# Design review: a minibinder against oxidized purine nucleoside triphosphate hydrolase

The target was oxidized purine nucleoside triphosphate hydrolase from Bacillota.

Target sequence: MRDTTLCFPVDAAGRILLGRKKRGFGVSKWNGFGGKLEKGETFRQCAVRELWEETGLQAKGEDLELVGLLDFRFLAAPELNHLGYVYFVRSYEGIITETEEMEPKWFSAESLPYEQMWKGDKTWIPLLLTGKRIKGTVTFAEDNDTVYSIDIHNVDSLSD

Starting binder sequence: MDEEEREAFDEIRELAFELVAEGLVPGFRLRLAKDEDGDEYIQLEFEDADGRERRIRFVPDDAEFSRDAILEILRKLLEER

A model of the two together, with the target as the first chain:
Amino acid sequence: MRDTTLCFPVDAAGRILLGRKKRGFGVSKWNGFGGKLEKGETFRQCAVRELWEETGLQAKGEDLELVGLLDFRFLAAPELNHLGYVYFVRSYEGIITETEEMEPKWFSAESLPYEQMWKGDKTWIPLLLTGKRIKGTVTFAEDNDTVYSIDIHNVDSLSD
Amino acid sequence: MDEEEREAFDEIRELAFELVAEGLVPGFRLRLAKDEDGDEYIQLEFEDADGRERRIRFVPDDAEFSRDAILEILRKLLEER
Repeated sequence: MRDTTLCFPVDAAGRILLGRKKRGFGVSKWNGFGGKLEKGETFRQCAVRELWEETGLQAKGEDLELVGLLDFRFLAAPELNHLGYVYFVRSYEGIITETEEMEPKWFSAESLPYEQMWKGDKTWIPLLLTGKRIKGTVTFAEDNDTVYSIDIHNVDSLSD
Repeated sequence: MDEEEREAFDEIRELAFELVAEGLVPGFRLRLAKDEDGDEYIQLEFEDADGRERRIRFVPDDAEFSRDAILEILRKLLEER
């Protein structure tokens, strides 16, 4: 299992920045920005690096809000199993730029494109939007799409 | 998972989400399972007000399966001691 980060920029209007994945596993799905932890990185360094690489936005690690710790499991593809450190970020600079990996777009929090996102997202993302901090596990069935099980619980604190 | 099971799973998931969002339970686990005879059911697990783990089975094609019936079952279990 690999440690990863997932970051969702939020603007002053409460909109959420998502990227449509342009290639690889999960292509055509909208998601937050992130990737695998590199050797010597803290999780916040990873999240900041991936955000910049995928969007052009520059954030400080101290401005990231750790809101979730999610274990993603794939019954048919266990090599894709990963632990995601989920951040919101409300303070950042730069101009959003489409990359080879992601096509970024702002969405209203009330109109997230859940039908074009990983199927578990419509359960845990809204909890984060209400201000909950969560830990959980999302297990995808053998089609790598259908949710086989989902385990979510509210927590008082998280650490990275 | 067939269409009826998928619709039931989604319905229960939305109800369980509301329980966590409203602070009625700290969390839940939802999964598709099979009984001893191989019949499929949906299992919802959560911690009740006394801190005890509770488990509920839902059968998707039951004539009494509905959002209101599920909510009533969940409400009663959250109040049980």

All structures and binding outcomes here were computed predictions, with no experimental measurement behind them.

## The binder's first helix

Round 1 tried A21R, where the binder's alanine only grazed target L127 and K132. The swap was predicted to make little difference to binding, so the starting design remained the running best. The arginine reached target T130, but that contact apparently added little.

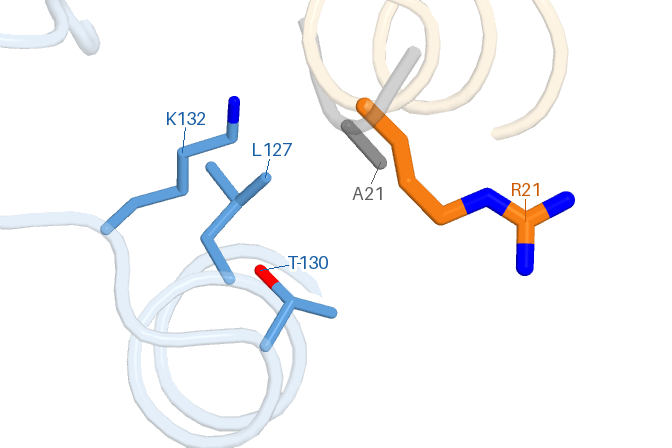
A21R beside target L127, T130 and K132, with the old side chain in gray, the new one in orange and target residues in blue. In every panel, a dashed line is a polar contact in that particular model; the text counts only contacts that most of the models share.

Round 2 tried R13M. The binder's arginine lay against target K122 and T123, with its positive charge close to the lysine's. With this swap, the binder was expected to grip more tightly, and it became the running best. Methionine kept the contact with T123 and reached target I150. The gain probably came from removing charge repulsion while offering the isoleucine a flexible, nonpolar partner.

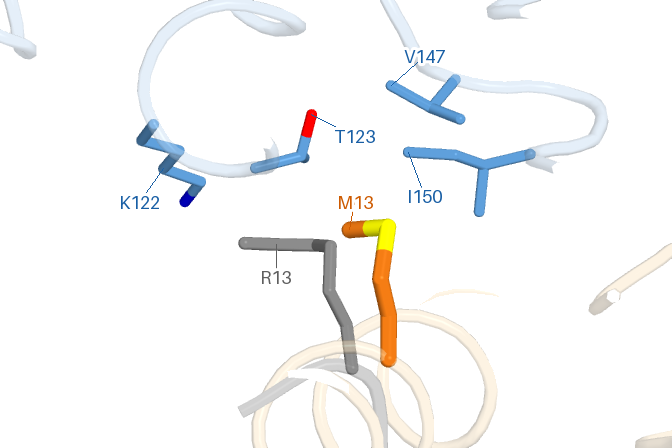
R13M with target K122, T123, V147 and I150.

Round 3 made E14D on the R13M design, shortening a glutamate that brushed target K122. The prediction was on par with the running best, and the swap was not kept. Aspartate formed a salt bridge with K122, though such pairs often yield little when water competes for both charges.

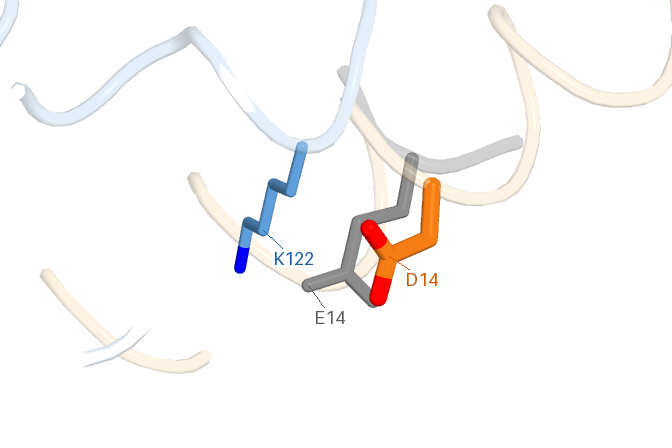
E14D with target K122.

Round 4 tried F9A, removing a binder ring that rested on target V147. Modelled binding was about the same, and F9 stayed. Alanine had no lasting target contact, and the binder shifted. Its M13 left target T123 and I150, while its V20 and A21 met target K132 and T130, respectively. Binder P26 traded its backbone-to-backbone hydrogen bond with target N154 for another hydrogen bond to that residue. The new contacts may have offset the losses.

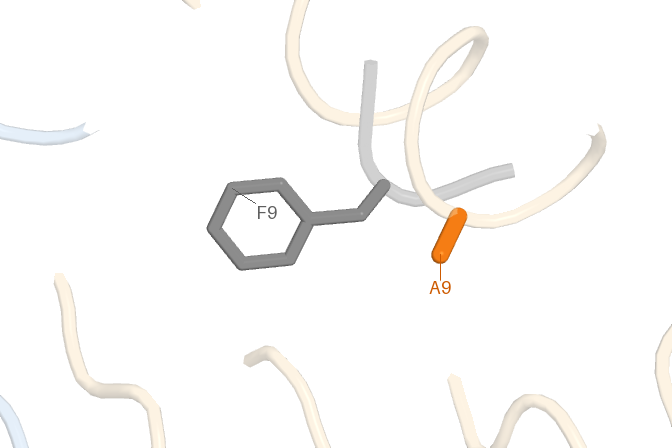
F9A, with the old binder laid onto the new pose.

Round 5 tried R6S at a binder arginine with no consistent target partner. The computed grip was about as tight as that of the running best, which stood. Serine found no partner either, which probably explained the tie, although binder M13 picked up a contact with target K122.

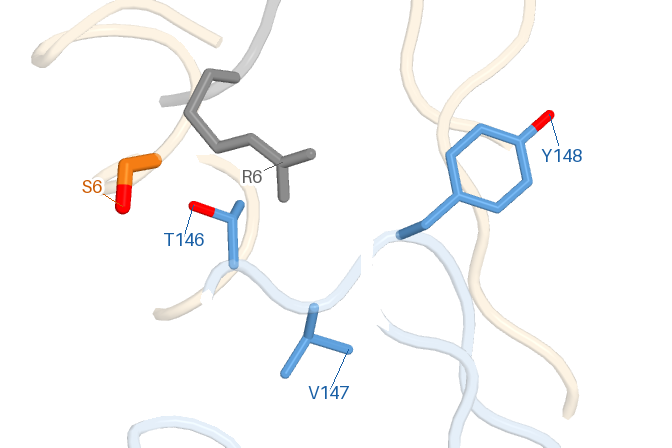
R6S with target T146, V147 and Y148.

Round 6 returned to the binder's ring on target V147 with F9L. This gave a poorer predicted binder than the running best and was dropped. Leucine only skimmed V147, and a new salt bridge between binder R29 and target D151 did not make up the difference. Weaker packing may have contributed, but lost bulk alone could not explain it, since alanine had been tolerated.

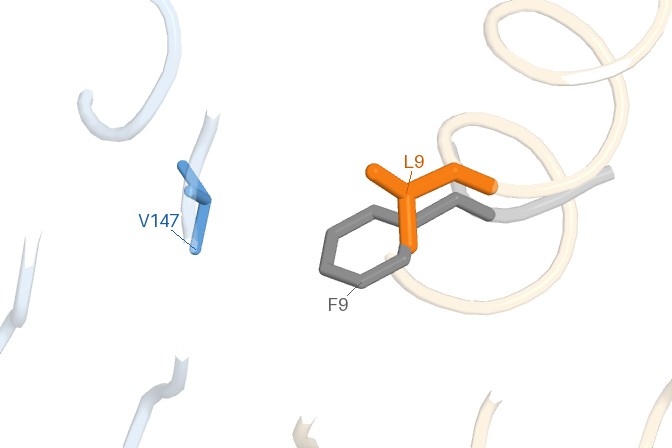
F9L with target V147, the old binder laid onto the new pose.

Round 7 tried F9V, again replacing the phenylalanine against target V147. The swap was predicted to make binding worse, so F9 remained. Valine held no stable contact and the pose moved. Binder M13 lost target I150, and the backbone bonds from binder P26 to target N154 and from binder F28 to target I152 disappeared. F28 instead bonded to the backbone of N154 and leaned on target L127, while binder V20 met target K132. This altered strand pairing may have been a poorer fit.

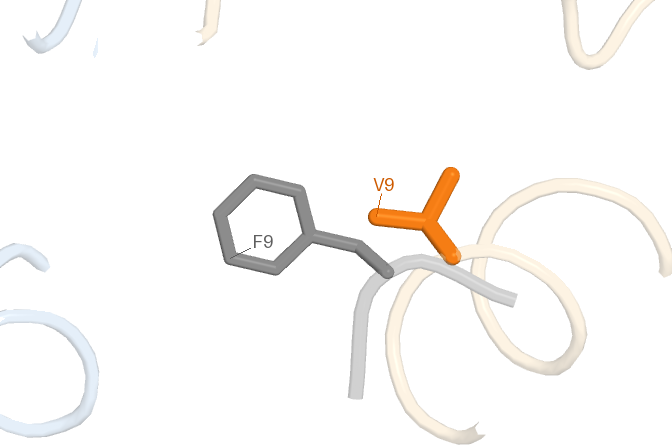
F9V, with the old binder laid onto the new pose.

## Around the ends of the first helix

Round 8 placed G23E in the binder loop after the helix, where glycine lightly touched target K132. The binder was expected to hold on about as tightly as the running best, and the swap was left out. Glutamate lay along K132 and formed a salt bridge with it. Further bridges joined binder E14 to target K122 and binder R29 to target D151, suggesting again that extra charge pairs were worth little here.

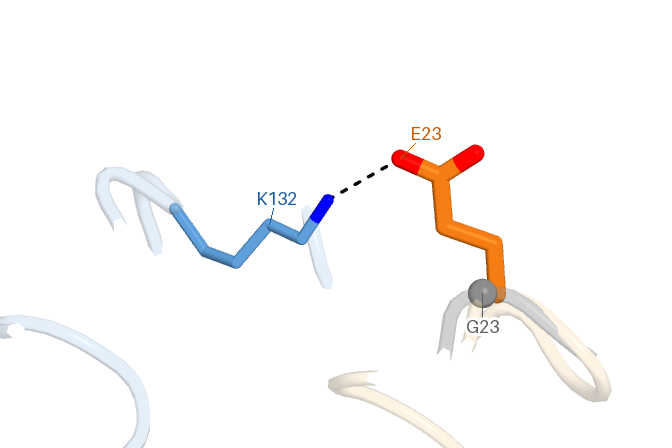
G23E with target K132.

Round 9 tried R6D, reversing the charge of the binder arginine that lacked a regular target contact. The design was modelled as level with the running best, which was retained. Aspartate just reached target T146, and binder M13 gained contact with target K122. With serine and aspartate both tolerated, position 6 seemed to contribute little.

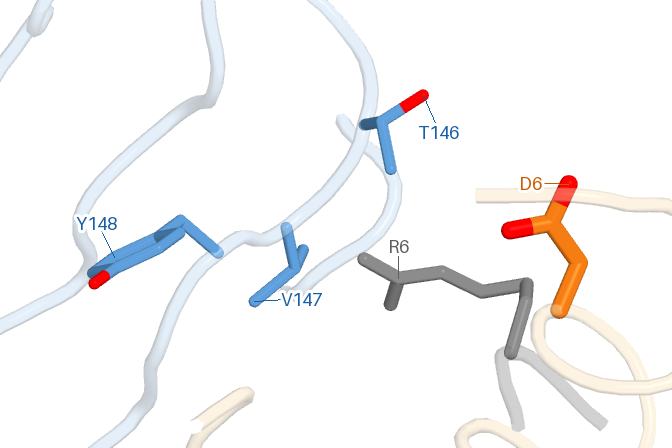
R6D with target T146, V147 and Y148.

## The paired strands

Round 10 tried F28A in the binder's first strand, where the phenylalanine shared a backbone hydrogen bond with target I152. The swap made predicted binding far worse and was discarded. The variant could not be placed reliably on the target, so its contacts could not be read. Because alanine can make the same backbone bond, the ring probably mattered for nonpolar packing or for holding the strand in shape.

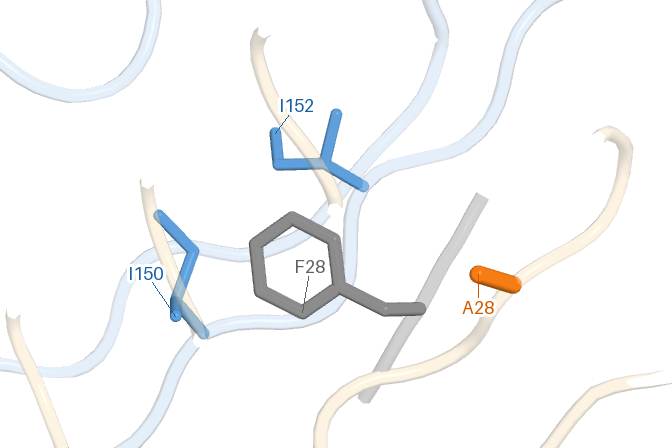
F28A with target I150 and I152, the variant laid onto the earlier design's pose.

Round 11 tried G27F at the neighbouring binder glycine, which made glancing contact with target I152 and H153. The computed grip was looser than the running best's, so glycine stayed. The new ring settled against H153, but fitting so large a group there may have strained the paired strands.

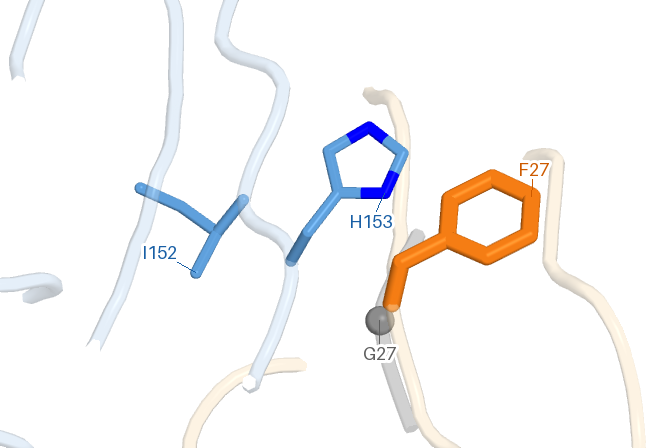
G27F with target I152 and H153.

Round 12 tried R29F, replacing a binder arginine that lay against target D151. The result was a better predicted binder, and R13M+R29F became the running best. Phenylalanine still rested on D151, and binder L30 gained packing against target I150. Phenylalanine suits a strand backbone and may have steadied this segment, which would explain a gain despite removing a positive charge beside an acid.

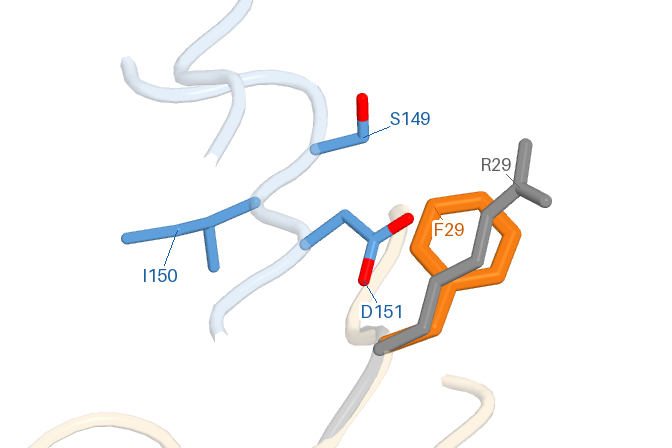
R29F with target S149, I150 and D151.

## Where the target's helix and strand meet

Round 13 tried F17A. In the running best, this ring on the binder's first helix contacted target T123, W124, L127, I150 and I152. The swap was predicted to improve binding, making R13M+F17A+R29F the running best. Alanine retained only the contact with T123, so the contacts alone did not explain the gain. Possibly the ring had crowded this patch, and a methyl group let the surrounding residues fit more comfortably.

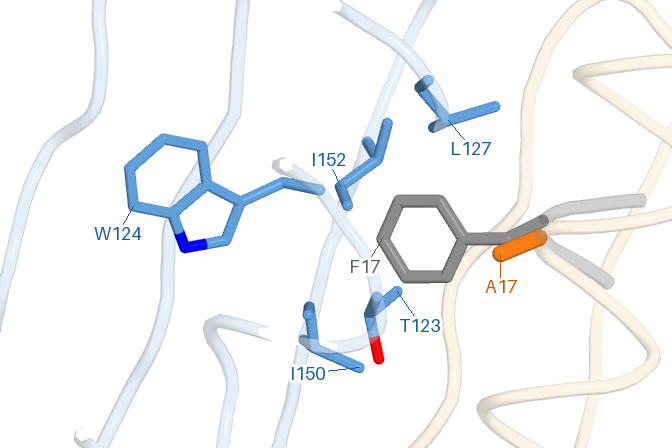
F17A with target T123, W124, L127, I150 and I152.

Round 14 tried G27S at the binder glycine that still grazed target I152 and H153. The expected grip was about as tight as the running best's, and the swap was not carried forward. Serine sat against H153, as phenylalanine had, but without the penalty. The position therefore seemed to accept a small side chain while gaining nothing from that contact.

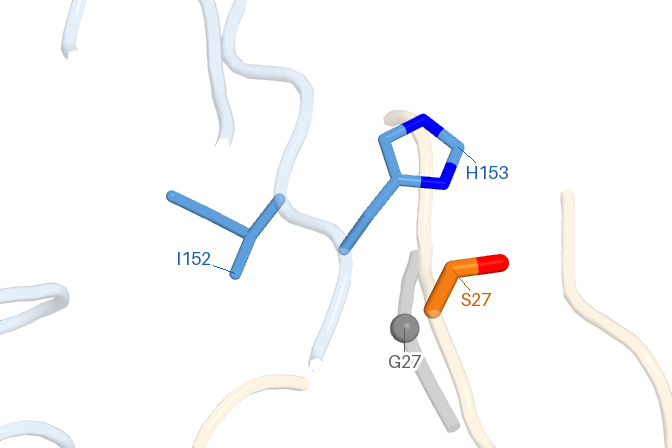
G27S with target I152 and H153.

## The binder's charged surface

Round 15 tried E14D in the newer background, where the binder's glutamate both lay against target K122 and formed a salt bridge with it. The prediction matched the running best closely, and E14 stayed. Aspartate kept the bridge but lost the packing, suggesting that the acid's length mattered little.

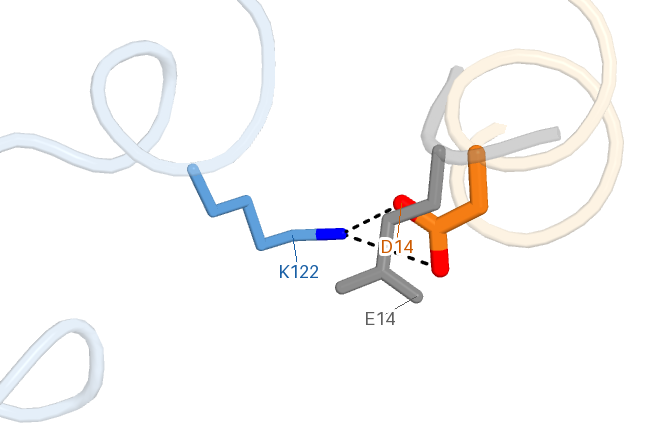
E14D with target K122.

Round 16 tried R67K in the binder's second helix, where arginine made no sustained contact with the target. Predicted binding was essentially unchanged, and the running best stood. Lysine likewise stayed off the target and kept the same charge, probably leaving the interface undisturbed.

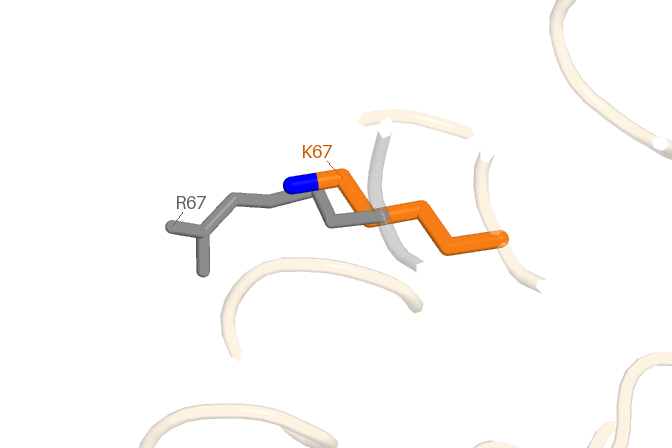
Close-up of R67K.

Round 17 tried D2S near the binder's amino terminus, at a loop aspartate without a settled target partner. The binder was modelled as gripping about as tightly as the running best, and the swap was not adopted. Serine did not engage the target either, the likely reason for the tie.

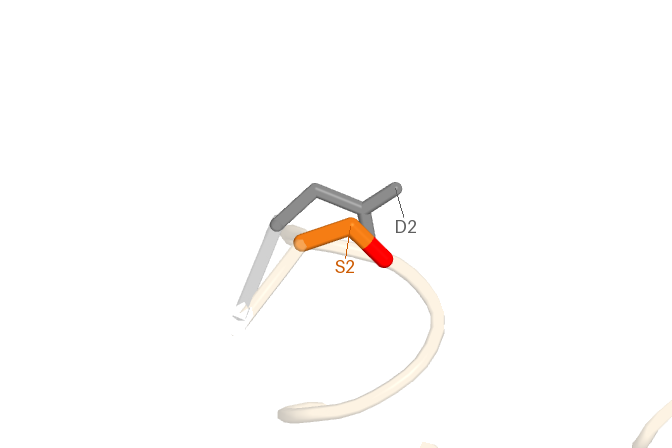
Close-up of D2S.

## The whole interface

The best design overall carried R13M+F17A+R29F. It was predicted to bind far better than the starting design, with a confidently modelled interface.

Final binder sequence: MDEEEREAFDEIMELAAELVAEGLVPGFFLRLAKDEDGDEYIQLEFEDADGRERRIRFVPDDAEFSRDAILEILRKLLEER

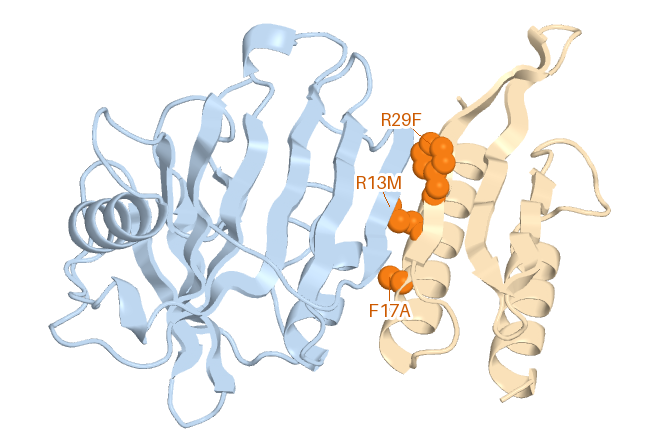
The final complex, with the target in pale blue, the binder in pale orange and the side chains changed by R13M+F17A+R29F as orange spheres.

The predictions favored a binder that paired a strand with the target's strand, through backbone hydrogen bonds from binder P26, F28, L30 and L32 to target N154, I152, I150 and Y148, respectively. Large nonpolar side chains accompanied that pairing. Binder F28, whose replacement was the most damaging, nestled against target T123, I150 and I152, while binder L30 and L32 covered target I150 and Y148. Phenylalanine was preferred to arginine at binder position 29, beside target D151, and position 27 was best left small.

Along the binder's first helix, the predictions favored uncharged methionine at position 13, against target T123 and I150, and a small alanine at position 17. Binder V20 rested on target L127, and either acid at position 14 could pair with target K122. Binder F9 on target V147 was worth keeping, since alanine tied only with a shifted pose and leucine and valine both fared worse.

The binder features to avoid, by these predictions, were arginine at position 13 beside target K122, a bulky ring at position 17 or 27, and loss of the ring at position 28. Added salt bridges and swaps away from the interface brought no predicted gain.